Scientist: How does a binder grip a surface crowded with carboxylates, where nonpolar patches lie between the charges and burying either kind of group affects its neighbors? That is the problem posed by this site on an N-acetyltransferase domain-containing protein.

The target sequence is: MNDADNVKADSVNEDAVNEDPSRTRPAIVISPIGDADAGEVLTVQRAAFVSEAAIYGSVDMPPLTQTLSELEAELRSESGLTARIDGRLVGAIRYVEKDGLLLIGRIAIAPDMQGEGIGRLLLESAEKASGADVAELFTGSLSEANIRLYESCGYEEHERVPDGDGTAQVFLRKNLRAG

The starting minibinder, 70 residues long, is: MMNIKELKKKMRSLSSTEQRILIRQYYKYGGDVEITKEIDDDGNVTTKIIVYDAKDPSKYFEETFKYTKK

The two are predicted to dock like this:
């Protein structure tokens, strides 16, 4: 049983004559990334990673320096998903399957849409689409909100790798075949 | 040992997943890094990453990523 069903079954829903339930929560549409999505993906990616630049004090990081042509090349080889609300791209994720691992990266959510569960939905959608046994992602050690999100999605810290400036990259894994 | 700014320049063409592997191994091995990316006539992509040990050049990490055109 999920919380949405409980809310609908609550006494609040007894007077449903005047409301269109489909209009109270805009639908989030998950779709595979296509070649035509590159511009919108880059736009959301750059907007989303500005907060990481503020945390670490530098814009010199790959999600912010990647060019359109480099992203277009990446999209020809890597898989990914978009999240759209009313046609607007509001989130994206990229991933690769290799040696039984689902390697997840570049989770980006439009700044005005953060905190709405889109990142969790993208992660879950990538996991469900994969035949891999284990998913792995990473984030910087100062990215506490990201770490909390990933832990809430079932990821556990697997390794820390020093980043040469007093921070570390934190690698987290989730067993996708747990029953 | 290659500094992190040089590494970032070398890895600009890599995907986020490829970059994670490279950075992870760079801090483990500490030596030079080689990156090769090739796209064949059918659009298939092969990326090869080599990270050498800073103290023993006969030791290295190597990984290859192969992608078929979507």
């Amino acid at each position: 049983m999920n919380d949405a069903d409980n809310v609908k079954a609550d006494s609040v829903n007894e007077d449903a004559v005047n409301e269109d339930p489909s209009r109270t929560r805009p639908a989030i549409v998950i779709s595979p990334i296509g070649d035509a999505d590159a511009g919108e993906v880059l736009t959301v990616q750059r907007a989303a990673f500005v907060s990481e630049a503020a945390i670490y004090g530098s814009v010199d990081m790959p999600p912010l320096t990647q060019t359109l042509s480099e992203l277009e090349a990446e999209l020809r080889s890597e898989s990914g998903l978009t999240a759209r609300i009313d046609g607007r791209l509001v989130g994206a994720i990229r991933y690769v399957e290799k040696d039984g691992l689902l390697l997840i990266g570049r989770i980006a959510i439009a700044p005005d849409m953060q905190g709405e569960g889109i990142g969790r939905l993208l992660l879950e959608s990538a996991e469900k689409a994969s035949g891999a046994d284990v998913a792995e992602l990473f984030t910087g050690s100062l990215s506490e909100a990201n770490i909390r999100l990933y832990e809430s999605c079932g990821y556990e810290e697997h390794e820390r790798v020093p980043d040469g400036d007093g921070t570390a990259q934190v690698f987290l894994r989730k067993n996708l075949r747990a029953g | 040992m290659m500094n992190i700014k040089e590494l970032k320049k070398k890895m600009r063409s890599l995907s986020s997943t490829e970059q994670r592997i490279l950075i992870r191994q760079y801090y483990k091995y500490g030596g030079d890094v080689e990156i090769t990316k090739e796209i064949d006539d059918d659009g298939n992509v092969t990326t090869k990453i080599i990270v050498y040990d800073a103290k023993d050049p006969s030791k290295y990490f190597e990984e290859t990523f192969k992608y078929t055109k979507k």

Colleague: Every structure and binding effect we discuss is computed, and none is measured. At the start, the binder's second helix supplies much of the interface. Its T17 hydrogen-bonds to target E78, R20 lies against target L103 and F138, R24 forms salt bridges with target E136 and E159, and Y27 rests on target V161 and P162.

Scientist: What does I39L do, in the binder's first strand?

Colleague: Predicted affinity is about the same. Neither isomer makes lasting contact with the target in this pose, so the starting design remains the running best.

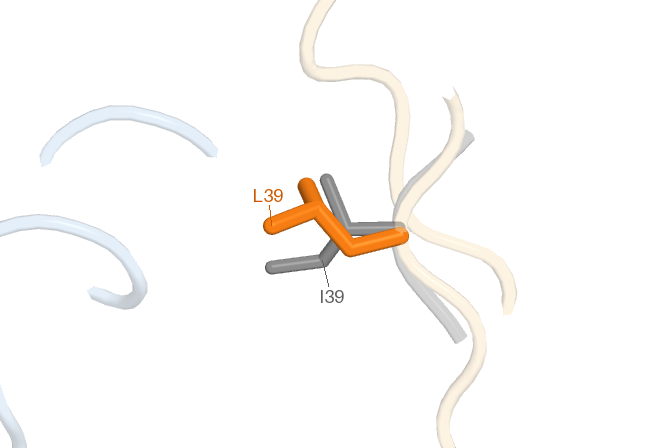
I39L, with the old binder laid onto the new pose, shows the old side chain in gray and the new in orange; target residues, blue in close-ups, are too distant to be drawn. The close-ups each come from a single predicted structure, whose polar contacts are dashed; the description keeps to bonds found in a majority of the models.

Scientist: And Q19Y, in the second helix?

Colleague: There is little change in predicted affinity. Glutamine touches target P62 and hydrogen-bonds to R106. Tyrosine keeps P62, gives up that bond and reaches target F138 as the pose shifts. The gains and losses may cancel, and the mutation is dropped.

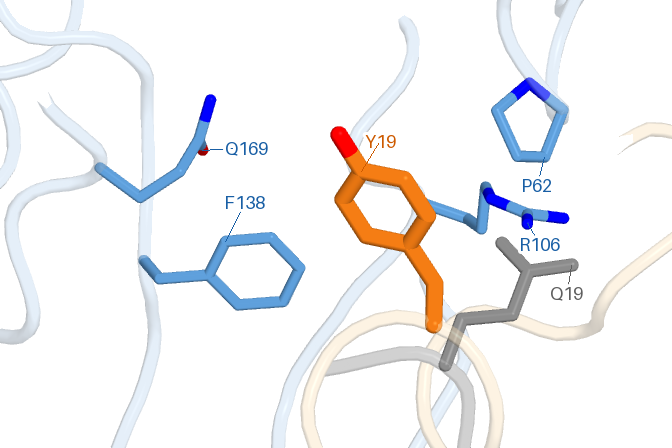
Q19Y is shown with target P62, R106, F138 and Q169.

Scientist: What about L14Y in a loop, R24I and K28M in the second helix, and Y67M in the third strand?

Colleague: Predicted affinity is far lower, and the variant is rejected. It has no reliable pose, so only the old contacts guide us. Nonpolar side chains cannot replace the salt bridges from R24 to target E136 and E159, or from K28 to E159. Binder Y67 also loses the ring that meets target S77 and V96. Lost charge pairing is a plausible cause, but no mutation is isolated.

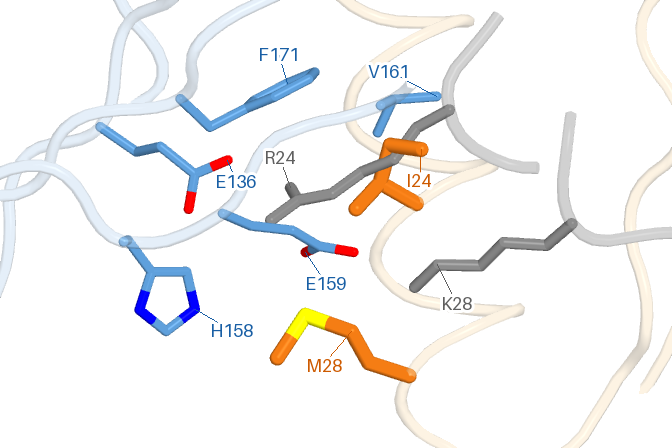
R24I and K28M are shown with target E136, H158, E159, V161 and F171.

Scientist: Suppose we combine R12N and K69D in loops with T17D and I23N in the second helix.

Colleague: That gives much lower predicted affinity and is also discarded. No pose is trustworthy. The original T17 bonds to target E78 and sits against V96 and L103, an awkward neighborhood for aspartate. The variant also removes positive charge while facing an acidic site, so repulsion may contribute.

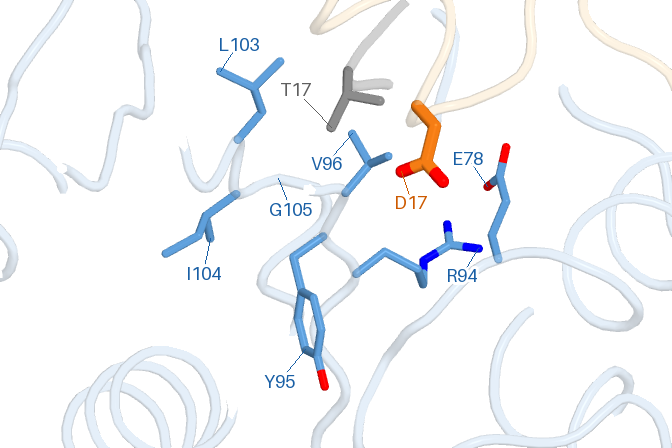
T17D is shown with target residues including E78, V96 and L103.

Scientist: How do T17N, Q19W and Y27I in the second helix fare with F65E in the third strand?

Colleague: Again predicted affinity is far lower, so the starting design stays. The binder's placement is too uncertain to read new contacts. The mutations remove the rings that Y27 lays on target V161 and P162 and that F65 lays on target K98, and alter the partners of target E78 and R106. Any of these could matter.

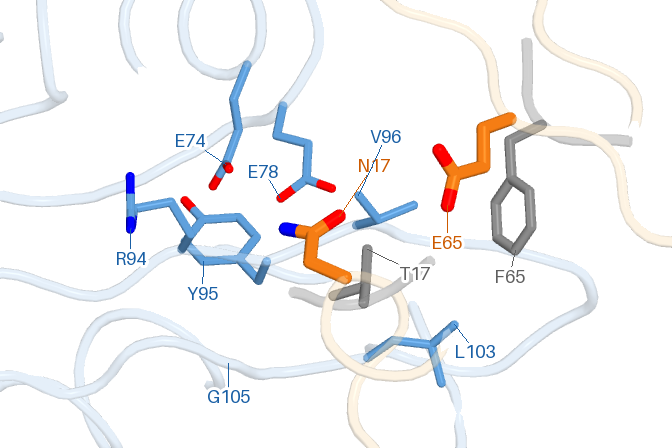
T17N and F65E, with the variant laid onto the earlier pose, are shown with target residues including E74, E78, V96 and L103.

Scientist: What happens with V45L, in the second strand?

Colleague: Predicted affinity is far higher, making this the running best. Valine has no persistent contact, whereas the longer leucine reaches E70 and A73 on a target helix. The pose shifts too: binder I4 meets target D163 and G164, and binder R12 pairs with target D60, while binder T17 leaves target V96 and L103. The benefit may come from this repositioning as much as from leucine's own packing.

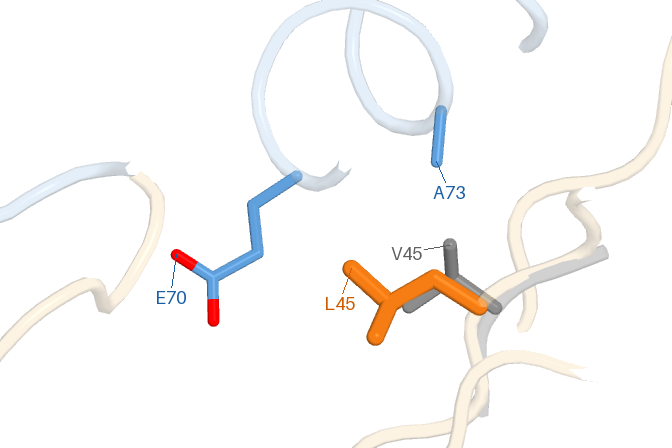
V45L, with the old binder laid onto the new pose, is shown with target E70 and A73.

Scientist: What does I39L do on this new background?

Colleague: It leaves predicted affinity essentially unchanged. Isoleucine now rests against target S69, which leucine only grazes, and binder K37 loses its packing on target E70. Those contacts seem to count for little, and I39 stays.

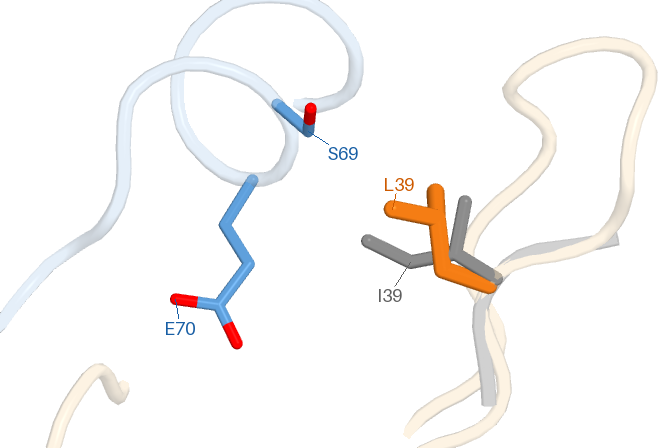
I39L is shown with target S69 and E70.

Scientist: And S16V, at the start of the second helix?

Colleague: Predicted affinity is lower, so serine stays. Serine touches target R106, and valine adds G105 and F138. However, binder R20 loses its contact with F138 and its bond to the backbone of target I104. The branched valine may crowd this neighbor one helical turn away.

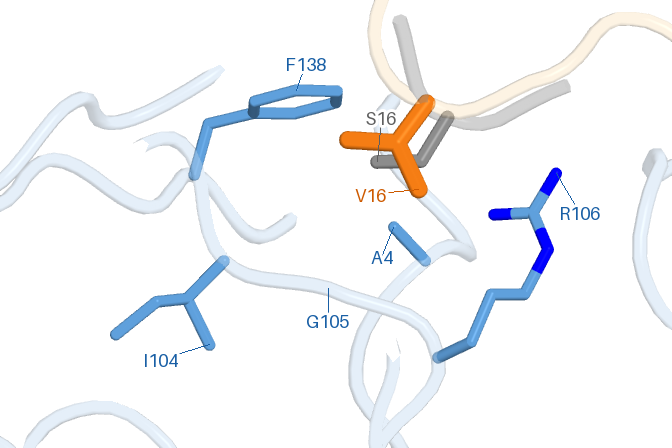
S16V is shown with target residues including I104, G105, R106 and F138.

Scientist: What about R20W, in the same helix?

Colleague: This variant has lower predicted affinity and is not kept. Tryptophan preserves packing on target L103 and F138 and adds F171. It loses the bond to the target's I104 backbone, and the salt bridge with E136 becomes a hydrogen bond. A bulky, rigid ring may suit this partly polar spot poorly.

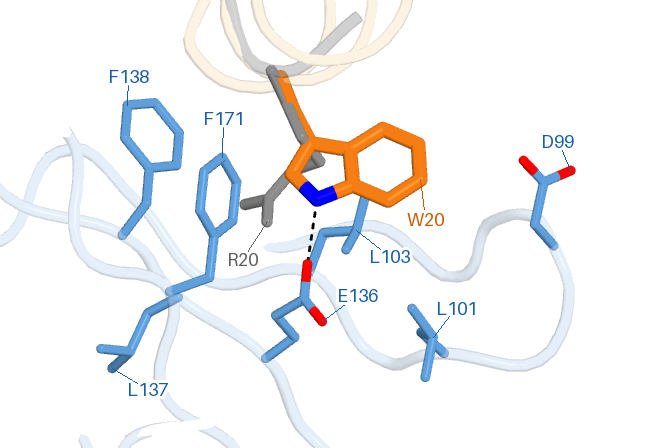
R20W is shown with target residues including L103, E136, F138 and F171.

Scientist: Take S13A in the loop before that helix, together with R20M, I23K and Y27V within it.

Colleague: Predicted affinity is much lower, and none is carried forward. Alanine lacks serine's hydrogen bonds to target T65 and E70, and methionine cannot pair with target E136. Binder K23 and V27 still touch the target, but the pose moves and binder L14 loses its backbone bond to target R106. The blame cannot be assigned to any single mutation.

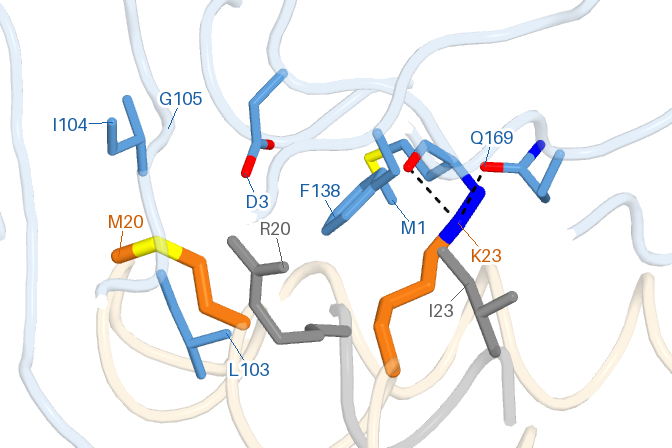
R20M and I23K are shown with target residues including L103, I104, F138 and Q169.

Scientist: How about L14F in that loop, Q19E and I21V in the second helix, and K37R in the first strand?

Colleague: Together they give higher predicted affinity and become the running best. F14 keeps the backbone bond to target R106 and adds packing on target P62, as aromatic rings often do with proline. E19 turns a hydrogen bond with R106 into a salt bridge. R37 retains lysine's pairing with target E70, and position 21 has no stable contact before or after. The credit belongs to the set.

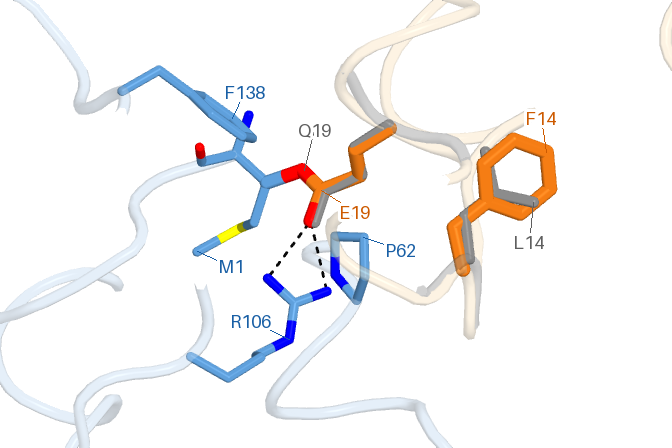
Q19E and L14F are shown with target M1, P62, R106 and F138.

Scientist: What does E63A do, in the third strand?

Colleague: Predicted affinity holds about level. Alanine gives up the salt bridge to target K98, which suggests that this pair contributes little, perhaps because water competes well for both charges. E63 is retained.

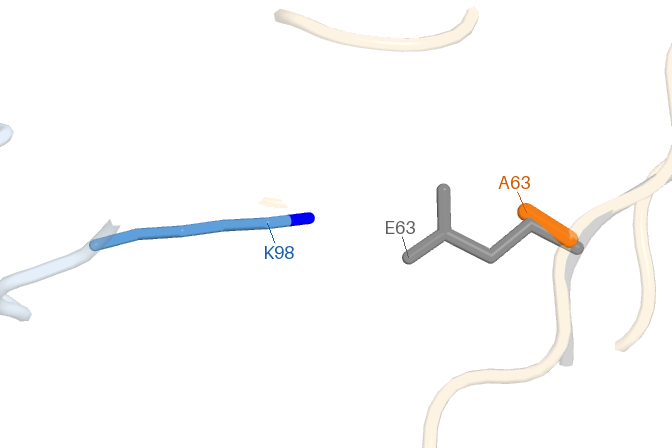
E63A is shown with target K98.

Scientist: And E19Q, restoring the original residue in the second helix?

Colleague: Predicted affinity hardly moves. Glutamine still lies against target P62 and F138 and hydrogen-bonds to R106. The charge therefore seems dispensable, and Q19E is unlikely to explain the earlier gain by itself. The running best keeps E19.

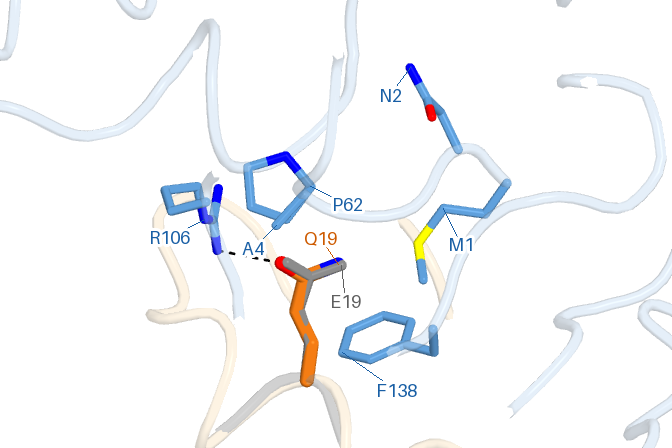
E19Q is shown with target residues including P62, R106 and F138.

Scientist: What about R20N, next door?

Colleague: The predicted affinity is similar, and R20 stays. Asparagine touches target F138 and hydrogen-bonds to E136, without the salt bridge or the I104 backbone bond. Tryptophan loses those too, so their loss alone cannot explain its result. A compact polar group may fit more easily, and new contacts, such as binder K8 pairing with target D163, may compensate.

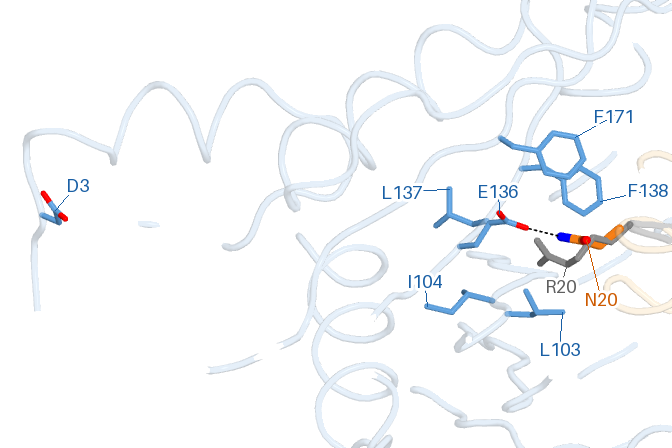
R20N is shown with target residues including L103, I104, E136 and F138.

Scientist: And S13G, in the loop before the second helix?

Colleague: Predicted affinity is far higher, and this becomes the running best. Glycine keeps the backbone bond to target T65 but loses serine's side-chain bonds to T65 and E70. Elsewhere, binder N3 gains contacts with target G164 and D165, while binder I23 and Y27 lose some packing. The local contacts do not explain the gain, though glycine may let the loop adopt a more relaxed shape.

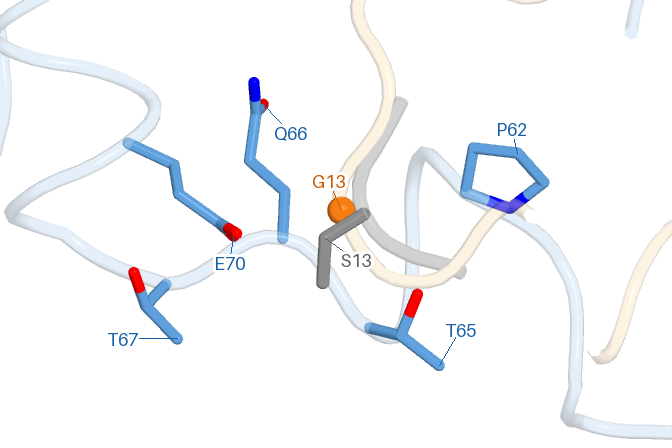
S13G is shown with target P62, T65, Q66, T67 and E70.

Scientist: Which design comes out best overall?

Colleague: The one carrying S13G, L14F, Q19E, I21V, K37R and V45L. Its predicted affinity is far higher than that of the start, and its interface is modelled with confidence.

Its sequence is: MMNIKELKKKMRGFSSTEERVLIRQYYKYGGDVEITREIDDDGNLTTKIIVYDAKDPSKYFEETFKYTKK

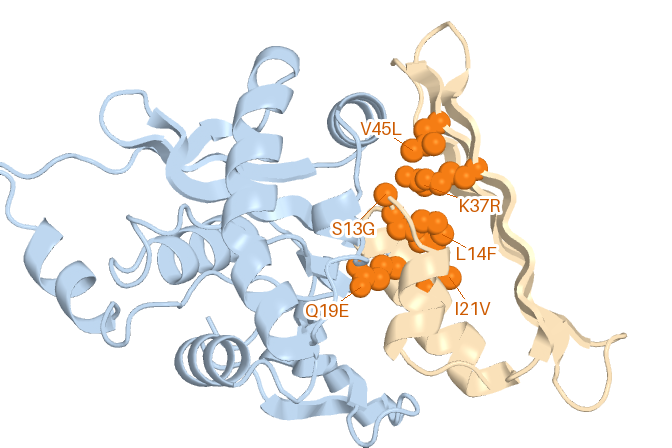
The final complex shows the target in pale blue and the binder in pale orange, with side chains that differ from the start as orange spheres.

Scientist: So what does this target want from a binder?

Colleague: The predictions most clearly favor leucine at binder position 45, against target A73, and glycine at 13, beside target T65. Phenylalanine at 14, on target P62, and arginine at 37, paired with target E70, have support only as part of a set.

Along the binder's second helix, they favor serine over valine at 16 and a polar residue at 20, arginine or asparagine, that can bond to target E136. Position 19 accepts glutamate or glutamine facing target R106. Binder T17, R24 and Y27 look worth keeping for their contacts with target E78, E136 and E159, and V161, respectively, although that evidence comes from combined mutations. Binder positions 39 and 63 tolerate the changes tried.

The predictions disfavor tryptophan at 20, and combinations that strip positive charge or aromatic packing from the face that meets this acidic site.